A minibinder against the PqqA binding protein

The starting design is an 87-residue helical minibinder that lays its first helix across the PqqA binding protein from Alphaproteobacteria, with its second helix touching one edge of the site. All complexes described here are modeled, and the outcomes are predictions drawn from them rather than measurements.

Target sequence: MADGSSVPAFRRGVKFRFDTVRGAWVLLAPEKLFMPDEIAVEILKLVDGARTIDAIVEDLAARFDAPRDEIAADVVAALEDLSTRGAVAL

Starting design: SNESEFKELMWVALRHLRKLRKYNQKVYQKYLKKVKKLKKEYEAAVGDDARIKELVKKFEKLKKKMKKAVREERAAHGEEGGDDDDN

In silico complex, binder last:
């Protein structure tokens, strides 16, 4: 269950890096590599283990001049999926 | 403003790219290139309101094509009725 006060963080051993060979951002986990989509990339750039989901939503809503409620829905959905995949702890 | 409109279109386009990537990698790559090109053109046009207005019009057309492509890919994959698509 993720709400606005939750603080997402990369799980132990997970790294978010730009892969120059693939020309794309990747998540490197101990057992696998997976490639987040473009929305997930923008969200993951803001995951630092200190920012709340609300703070991430504020930043993205301001950066994209988009409705906060729509950004929030997208952020929560993406982080819950990444949590299920084992990349992010909520 | 034209800048605000472009930025919001960008987030919507990223949402469509997410959906296309799920269904068809080739179609996804086609539209990813177009979105990236528009982003670069916008970055070069900062301060040129007439140019940004042209780019917004191009992006609106691209968004419509991407939305249609998402709908067609869902139908081809038997997932008709994805009503959560961004309008």

The target offers a hydrophobic patch bordered by acidic residues. Binder Trp11 sits in the patch, with Lys7, Met10 and Leu14 alongside. Near the start of the helix, binder Ser4 and Glu8 meet target Asp65 and Phe64, respectively. Farther along, binder Arg15, Arg18 and Arg21 face the acidic border, while Tyr28 and Leu32 of the second helix reach target Glu38.

1. R21Q, on the binder's first helix, is computed to be unfavorable. Arg21 hydrogen-bonds to the backbone of target Met35 and Pro36 and rests against Asp37 in the same loop, whereas the shorter glutamine only grazes Asp37. These losses accompany the decline, though they may not be its cause. The starting sequence remains the working design.

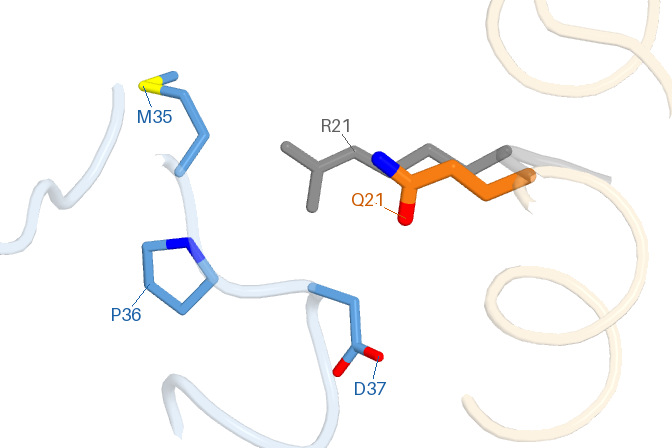
R21Q is shown with the old side chain in gray, the new one in orange, and target Met35, Pro36 and Asp37 in blue. Here and below, any dashes link polar atoms that lie close in one sampled model; the text counts only contacts that most of the models share.

2. R15Y makes the design far less likely to bind, by the model. Arg15, midway along the first helix, forms salt bridges with target Glu70 and Asp74. With tyrosine there, the binder has no reliable placement. A bulky, neutral ring is probably a poor substitute for a flexible cation against this acidic stretch, and the mutation is dropped.

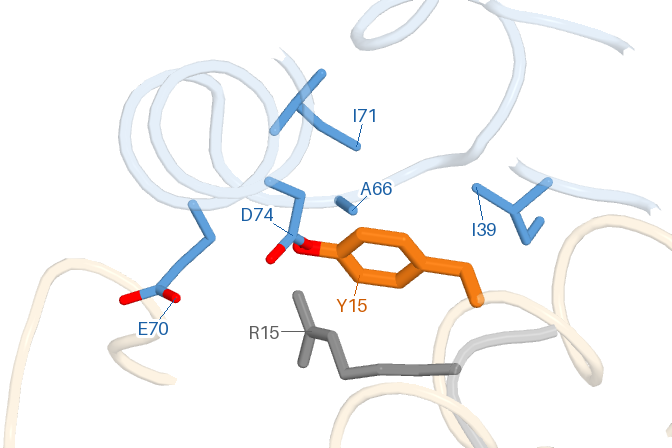
R15Y is shown with target Ile39, Ala66, Glu70, Ile71 and Asp74.

3. L14M is expected to help greatly. Leu14 lies against target Glu38 and Ile39, and methionine keeps those contacts while extending to target Glu42 and Phe64. Its longer, unbranched chain seems better able to follow the surface into the hydrophobic patch. Nearby, binder Leu17 now meets target Glu38, and binder Arg18 trades contact with target Ile39 for Ala78. This becomes the working design.

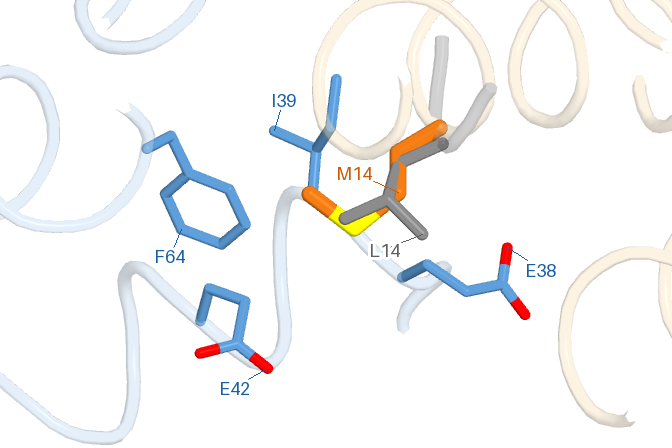
L14M is shown among target Glu38, Ile39, Glu42 and Phe64.

4. W11K is computed to be strongly unfavorable. The tryptophan nestles among target Ile39, Leu60, Phe64 and Ile71, and it both touches and hydrogen-bonds to target Asp74. The lysine design yields no dependable pose. Although the surroundings are acidic, lysine would probably bring a charge into a nonpolar pocket while leaving much of it empty. Trp11 stays.

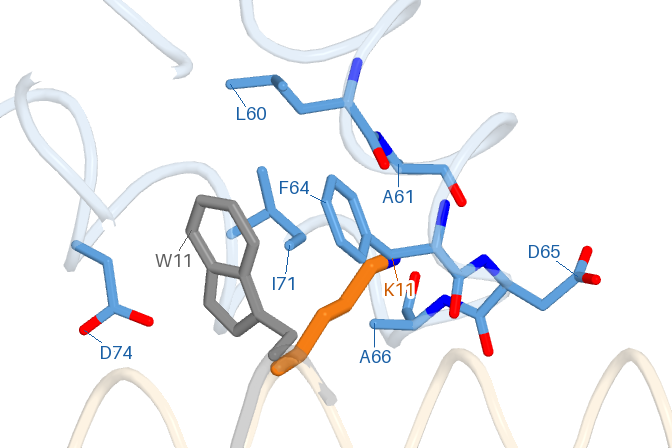
W11K is laid onto the earlier design's pose, with target residues including Leu60, Phe64, Ile71 and Asp74.

5. With R15N, the model finds binding much less likely. Asparagine hydrogen-bonds to target Asp74 and touches target Ile39, but the salt bridges to Glu70 and Asp74 are gone. Binder Arg18 also shifts from target Ala78 back to Ile39. Together with the tyrosine result, this suggests that the position needs positive charge and reach as well as hydrogen bonding. Arg15 is kept.

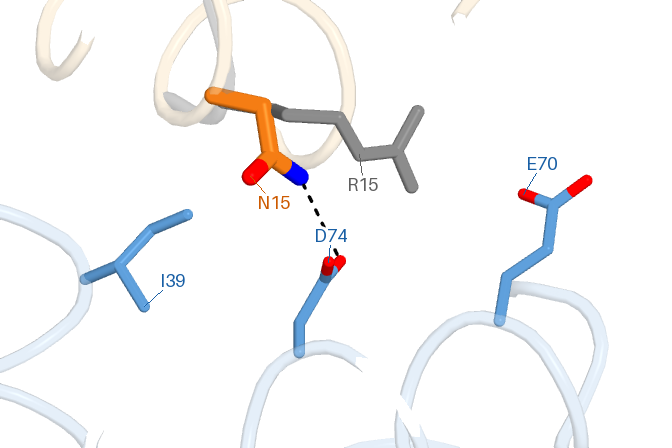
R15N appears beside target Ile39, Glu70 and Asp74.

6. K7G, early in the first helix, is expected to hurt. In the working design, Lys7 lies along target Phe64 and forms a salt bridge with target Asp65. Glycine retains only a faint contact with Phe64, and binder Arg18 loses target Ala78. Removing both the hydrocarbon stem and the charge plausibly accounts for the cost, and glycine may also loosen the helix. The mutation is set aside.

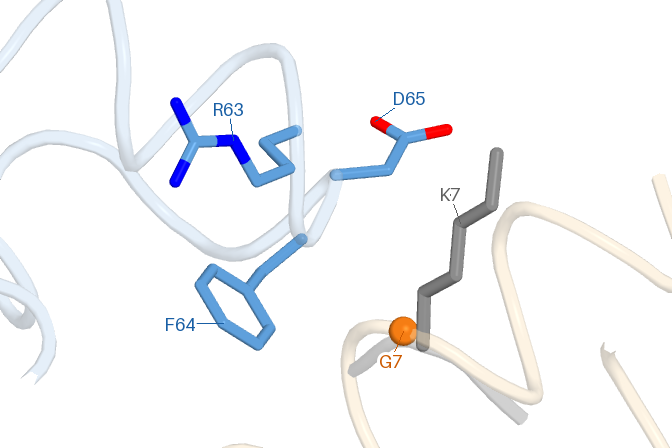
K7G is shown with target Arg63, Phe64 and Asp65.

7. L32F, on the second helix, is computed to be about neutral. Leucine and phenylalanine both lean against target Glu38, and the larger ring finds no new partner. Extra hydrophobic bulk appears to offer little at this polar edge, so the working design keeps Leu32.

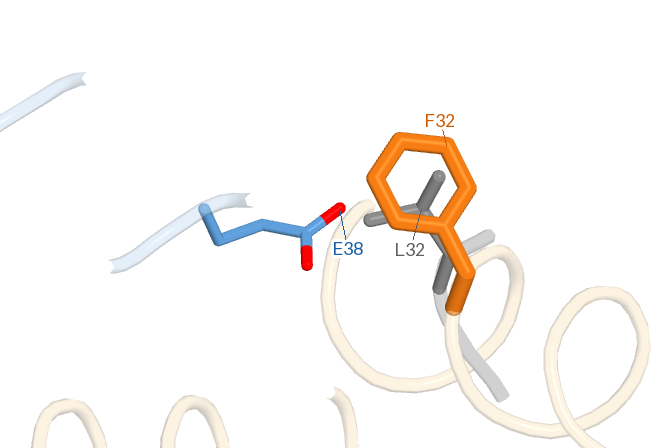
L32F appears next to target Glu38.

8. L17K is expected to hurt badly. Lysine turns the leucine's packing contact with target Glu38 into a salt bridge, and binder Ser4 gains a hydrogen bond to target Asp65. However, binder Tyr28 loses its hydrogen bond to Glu38, while binder Met10 and Arg21 no longer rest on target Phe64 and Asp37, respectively. The new charge pair may compete with Tyr28 and disturb how the helix sits. Leu17 is retained.

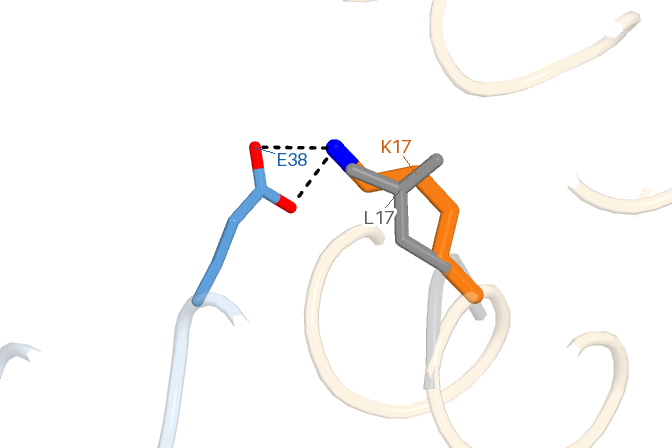
L17K is shown beside target Glu38.

9. The K7I design is far less likely to bind, by the model. Isoleucine still contacts target Phe64 but cannot form the salt bridge with target Asp65. Binder Glu8 loses its backbone hydrogen bond to Phe64 and its contact with target Ala66, while binder Ser4 switches from packing against Asp65 to hydrogen bonding with it. A side chain branched so close to the backbone may unseat this end of the helix. Lys7 stays.

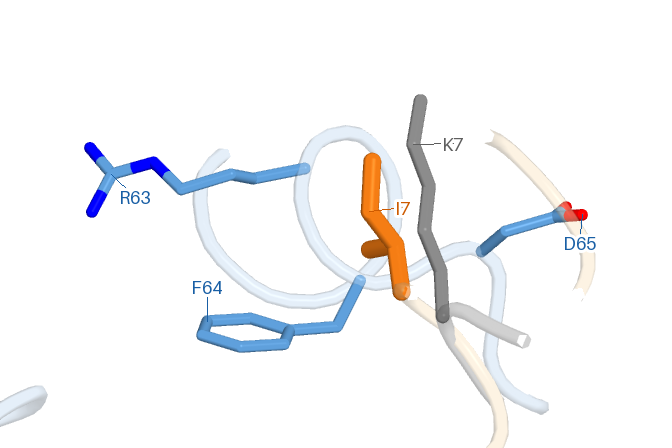
K7I is drawn with target Arg63, Phe64 and Asp65.

10. E8V is computed to be highly unfavorable. Glu8 makes a backbone-to-backbone hydrogen bond with target Phe64 and touches target Ala66, although its charge lies close to that of target Glu70. Valine would remove that repulsion, yet the binder can no longer be placed with confidence. Its nonpolar, branched side chain may suit neither the helix nor this polar border. The working design is unchanged.

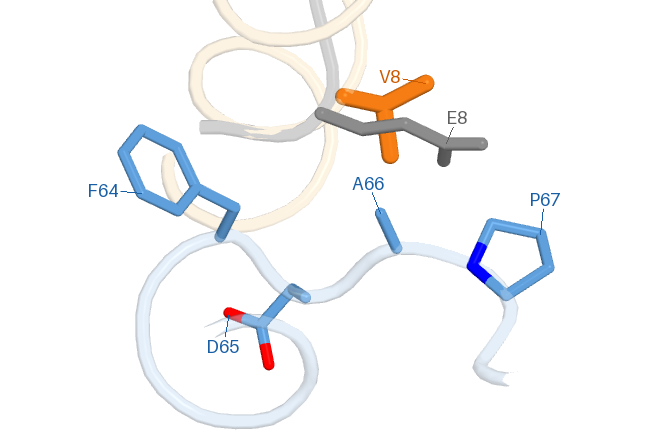
E8V is overlaid on the earlier design's pose, with target Phe64, Asp65, Ala66 and Pro67.

11. R21N leaves the design about as likely to bind, by the model. Asparagine gives up the hydrogen bonds to the backbone of target Met35 and Pro36 and only brushes target Asp37. Glutamine has much the same contacts and fares worse, so the contacts do not explain the difference, and the two mutations are made in different working designs. Arg21 stays, though its hydrogen bonds seem dispensable here.

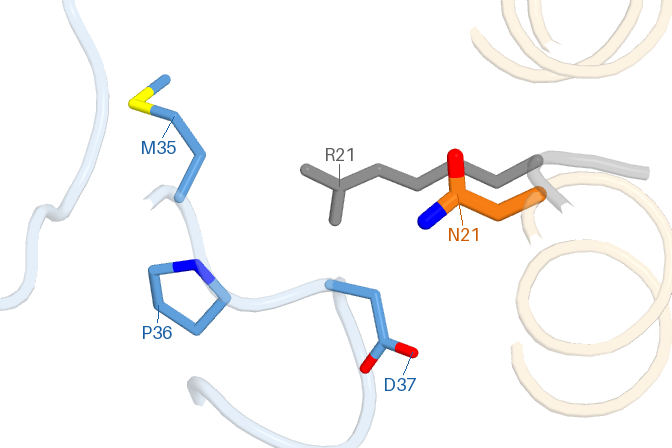
R21N is shown with target Met35, Pro36 and Asp37.

12. K7E is expected to hurt severely. Glutamate stays against target Phe64 but forfeits the salt bridge with target Asp65. Binder Glu8 leaves target Ala66 and now lies near the like charge of Asp65 instead of target Glu70. New contacts from binder Ser4 to Asp65 and from binder Arg15 to target Ile39 do not compensate. All the replacements for Lys7 point to a preference for a long, positive side chain, and lysine is kept.

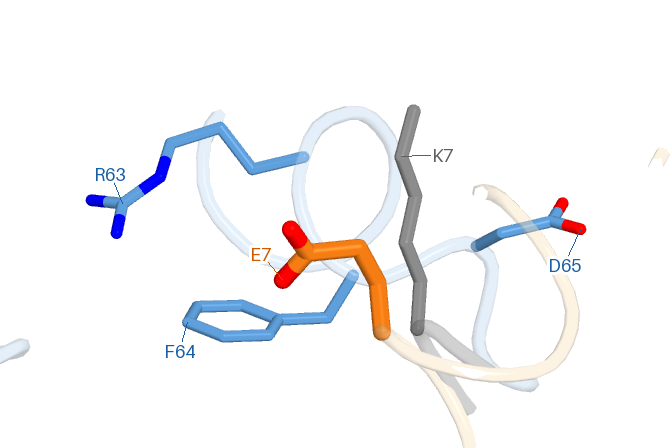
K7E appears with target Arg63, Phe64 and Asp65.

13. R21F is computed to make little difference. The ring rests on target Asp37 without the arginine's hydrogen bonds to the loop backbone, and binder Leu17 and Tyr28 lose their packing against target Glu38. Tolerance of both asparagine and phenylalanine suggests that binder position 21 is peripheral. The mutation is not carried forward.

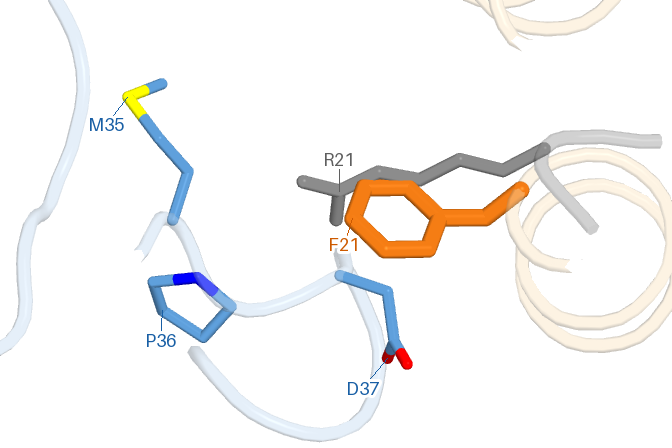
R21F is drawn beside target Met35, Pro36 and Asp37.

14. L32H is expected neither to help nor to hurt. Histidine preserves the contact with target Glu38 and adds a hydrogen bond to it. At an edge where water can probably satisfy the glutamate just as well, that bond may bring little net gain. Leu32 remains in the working design.

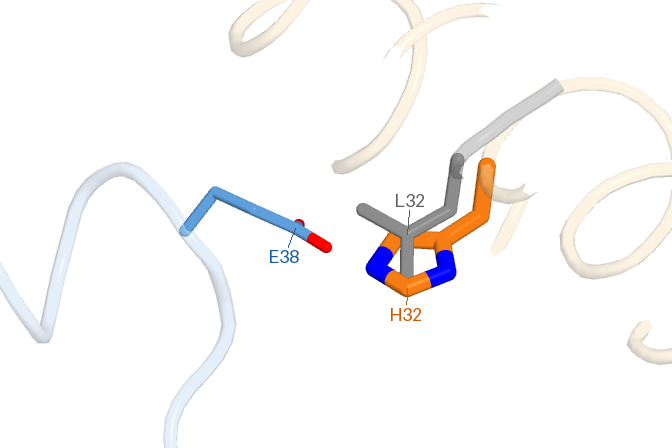
L32H is shown next to target Glu38.

15. E8H is computed to be favorable. Histidine keeps the backbone hydrogen bond with target Phe64 and the contact with target Ala66, then adds packing against target Pro67 and Glu70 and a hydrogen bond to Glu70. Binder Arg15 also settles against Glu70. The likely benefit is that a repelling charge gives way to a polar ring that fits the loop and pairs with the acid. The working design now carries E8H and L14M.

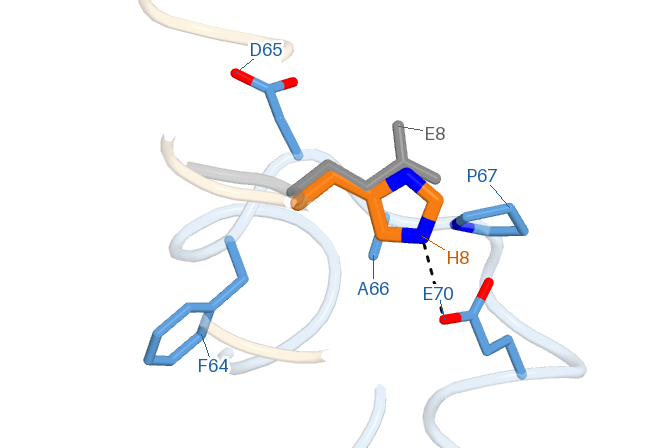
E8H is shown with target Phe64, Asp65, Ala66, Pro67 and Glu70.

16. W11M makes binding far less likely, by the model. Where tryptophan spans the target pocket from Ile39 to Ile71 and hydrogen-bonds to Asp74, methionine gives no trustworthy pose. Taken with the lysine result, this suggests that a flexible chain, charged or hydrophobic, cannot replace the broad indole ring and its hydrogen-bond donor. Trp11 is kept.

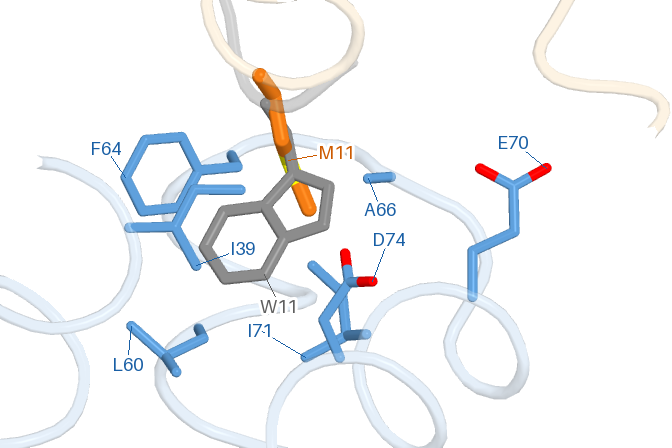
W11M is drawn among target residues including Ile39, Leu60, Phe64, Ile71 and Asp74.

17. H8M is expected to hurt greatly. His8 fits against target Ala66 and Pro67 and hydrogen-bonds to target Glu70, but with methionine the binder's placement becomes uncertain. Valine behaves similarly, so branching alone is unlikely to be the problem. Since glutamate and histidine both support a defined pose, the position appears to need a polar side chain. His8 stays.

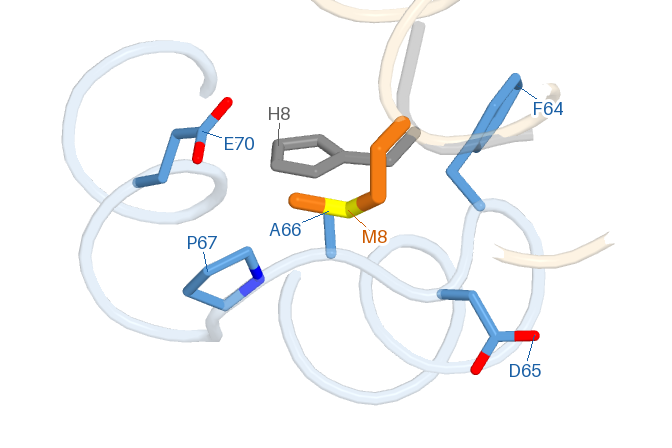
H8M is laid onto the earlier design's pose, with target Phe64, Asp65, Ala66, Pro67 and Glu70.

18. R18L is computed to be unfavorable. Arg18 forms a salt bridge with target Asp37 and reaches target Ala78, whereas leucine simply rests against Asp37. Binder Met14 picks up contact with target Glu42, but binder Arg15 loses its packing against target Asp74. The missing charge pair is the likeliest cost, and the working design keeps Arg18.

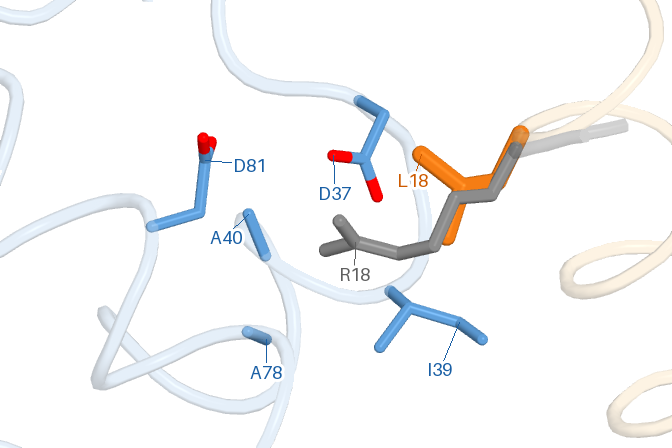
R18L is shown with target Asp37, Ile39, Ala40, Ala78 and Asp81.

The best design overall is design 15, which combines L14M and E8H. It has a confidently modeled interface and is predicted to be far more likely to bind than the starting design.

Final design: SNESEFKHLMWVAMRHLRKLRKYNQKVYQKYLKKVKKLKKEYEAAVGDDARIKELVKKFEKLKKKMKKAVREERAAHGEEGGDDDDN

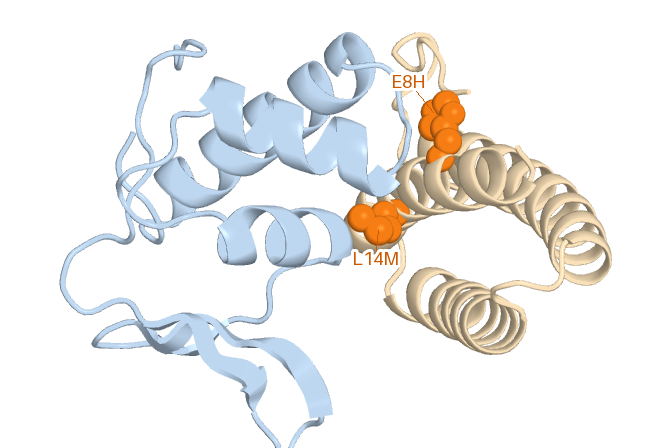
The whole final complex is shown with the target in pale blue, the binder in pale orange, and the side chains that differ from the start as orange spheres.

The predictions favor a helix that fills the target's hydrophobic patch and complements the acids around it. At the center, they favor tryptophan at binder position 11, set among target Ile39, Leu60, Phe64 and Ile71 and hydrogen-bonded to Asp74. Beside it, methionine at binder position 14 reaches from target Glu38 and Ile39 to Phe64.

Around that center, the model prefers long, positive side chains: binder Lys7 by target Phe64 and Asp65, binder Arg15 at target Glu70 and Asp74, and binder Arg18 at target Asp37. Binder position 8 does best with histidine, which hydrogen-bonds to target Glu70 while its backbone stays paired with Phe64. Binder positions 21 and 32 are more tolerant, although no replacement tried at either brings a predicted gain and glutamine at 21 is unfavorable.

The predictions argue against replacing binder Trp11 with a flexible chain, removing the positive charge at binder positions 7, 15 or 18, and making position 8 nonpolar. They also caution against pairing every target acid with a cation: at binder position 17, leucine is strongly preferred to lysine, even though lysine forms a salt bridge with target Glu38.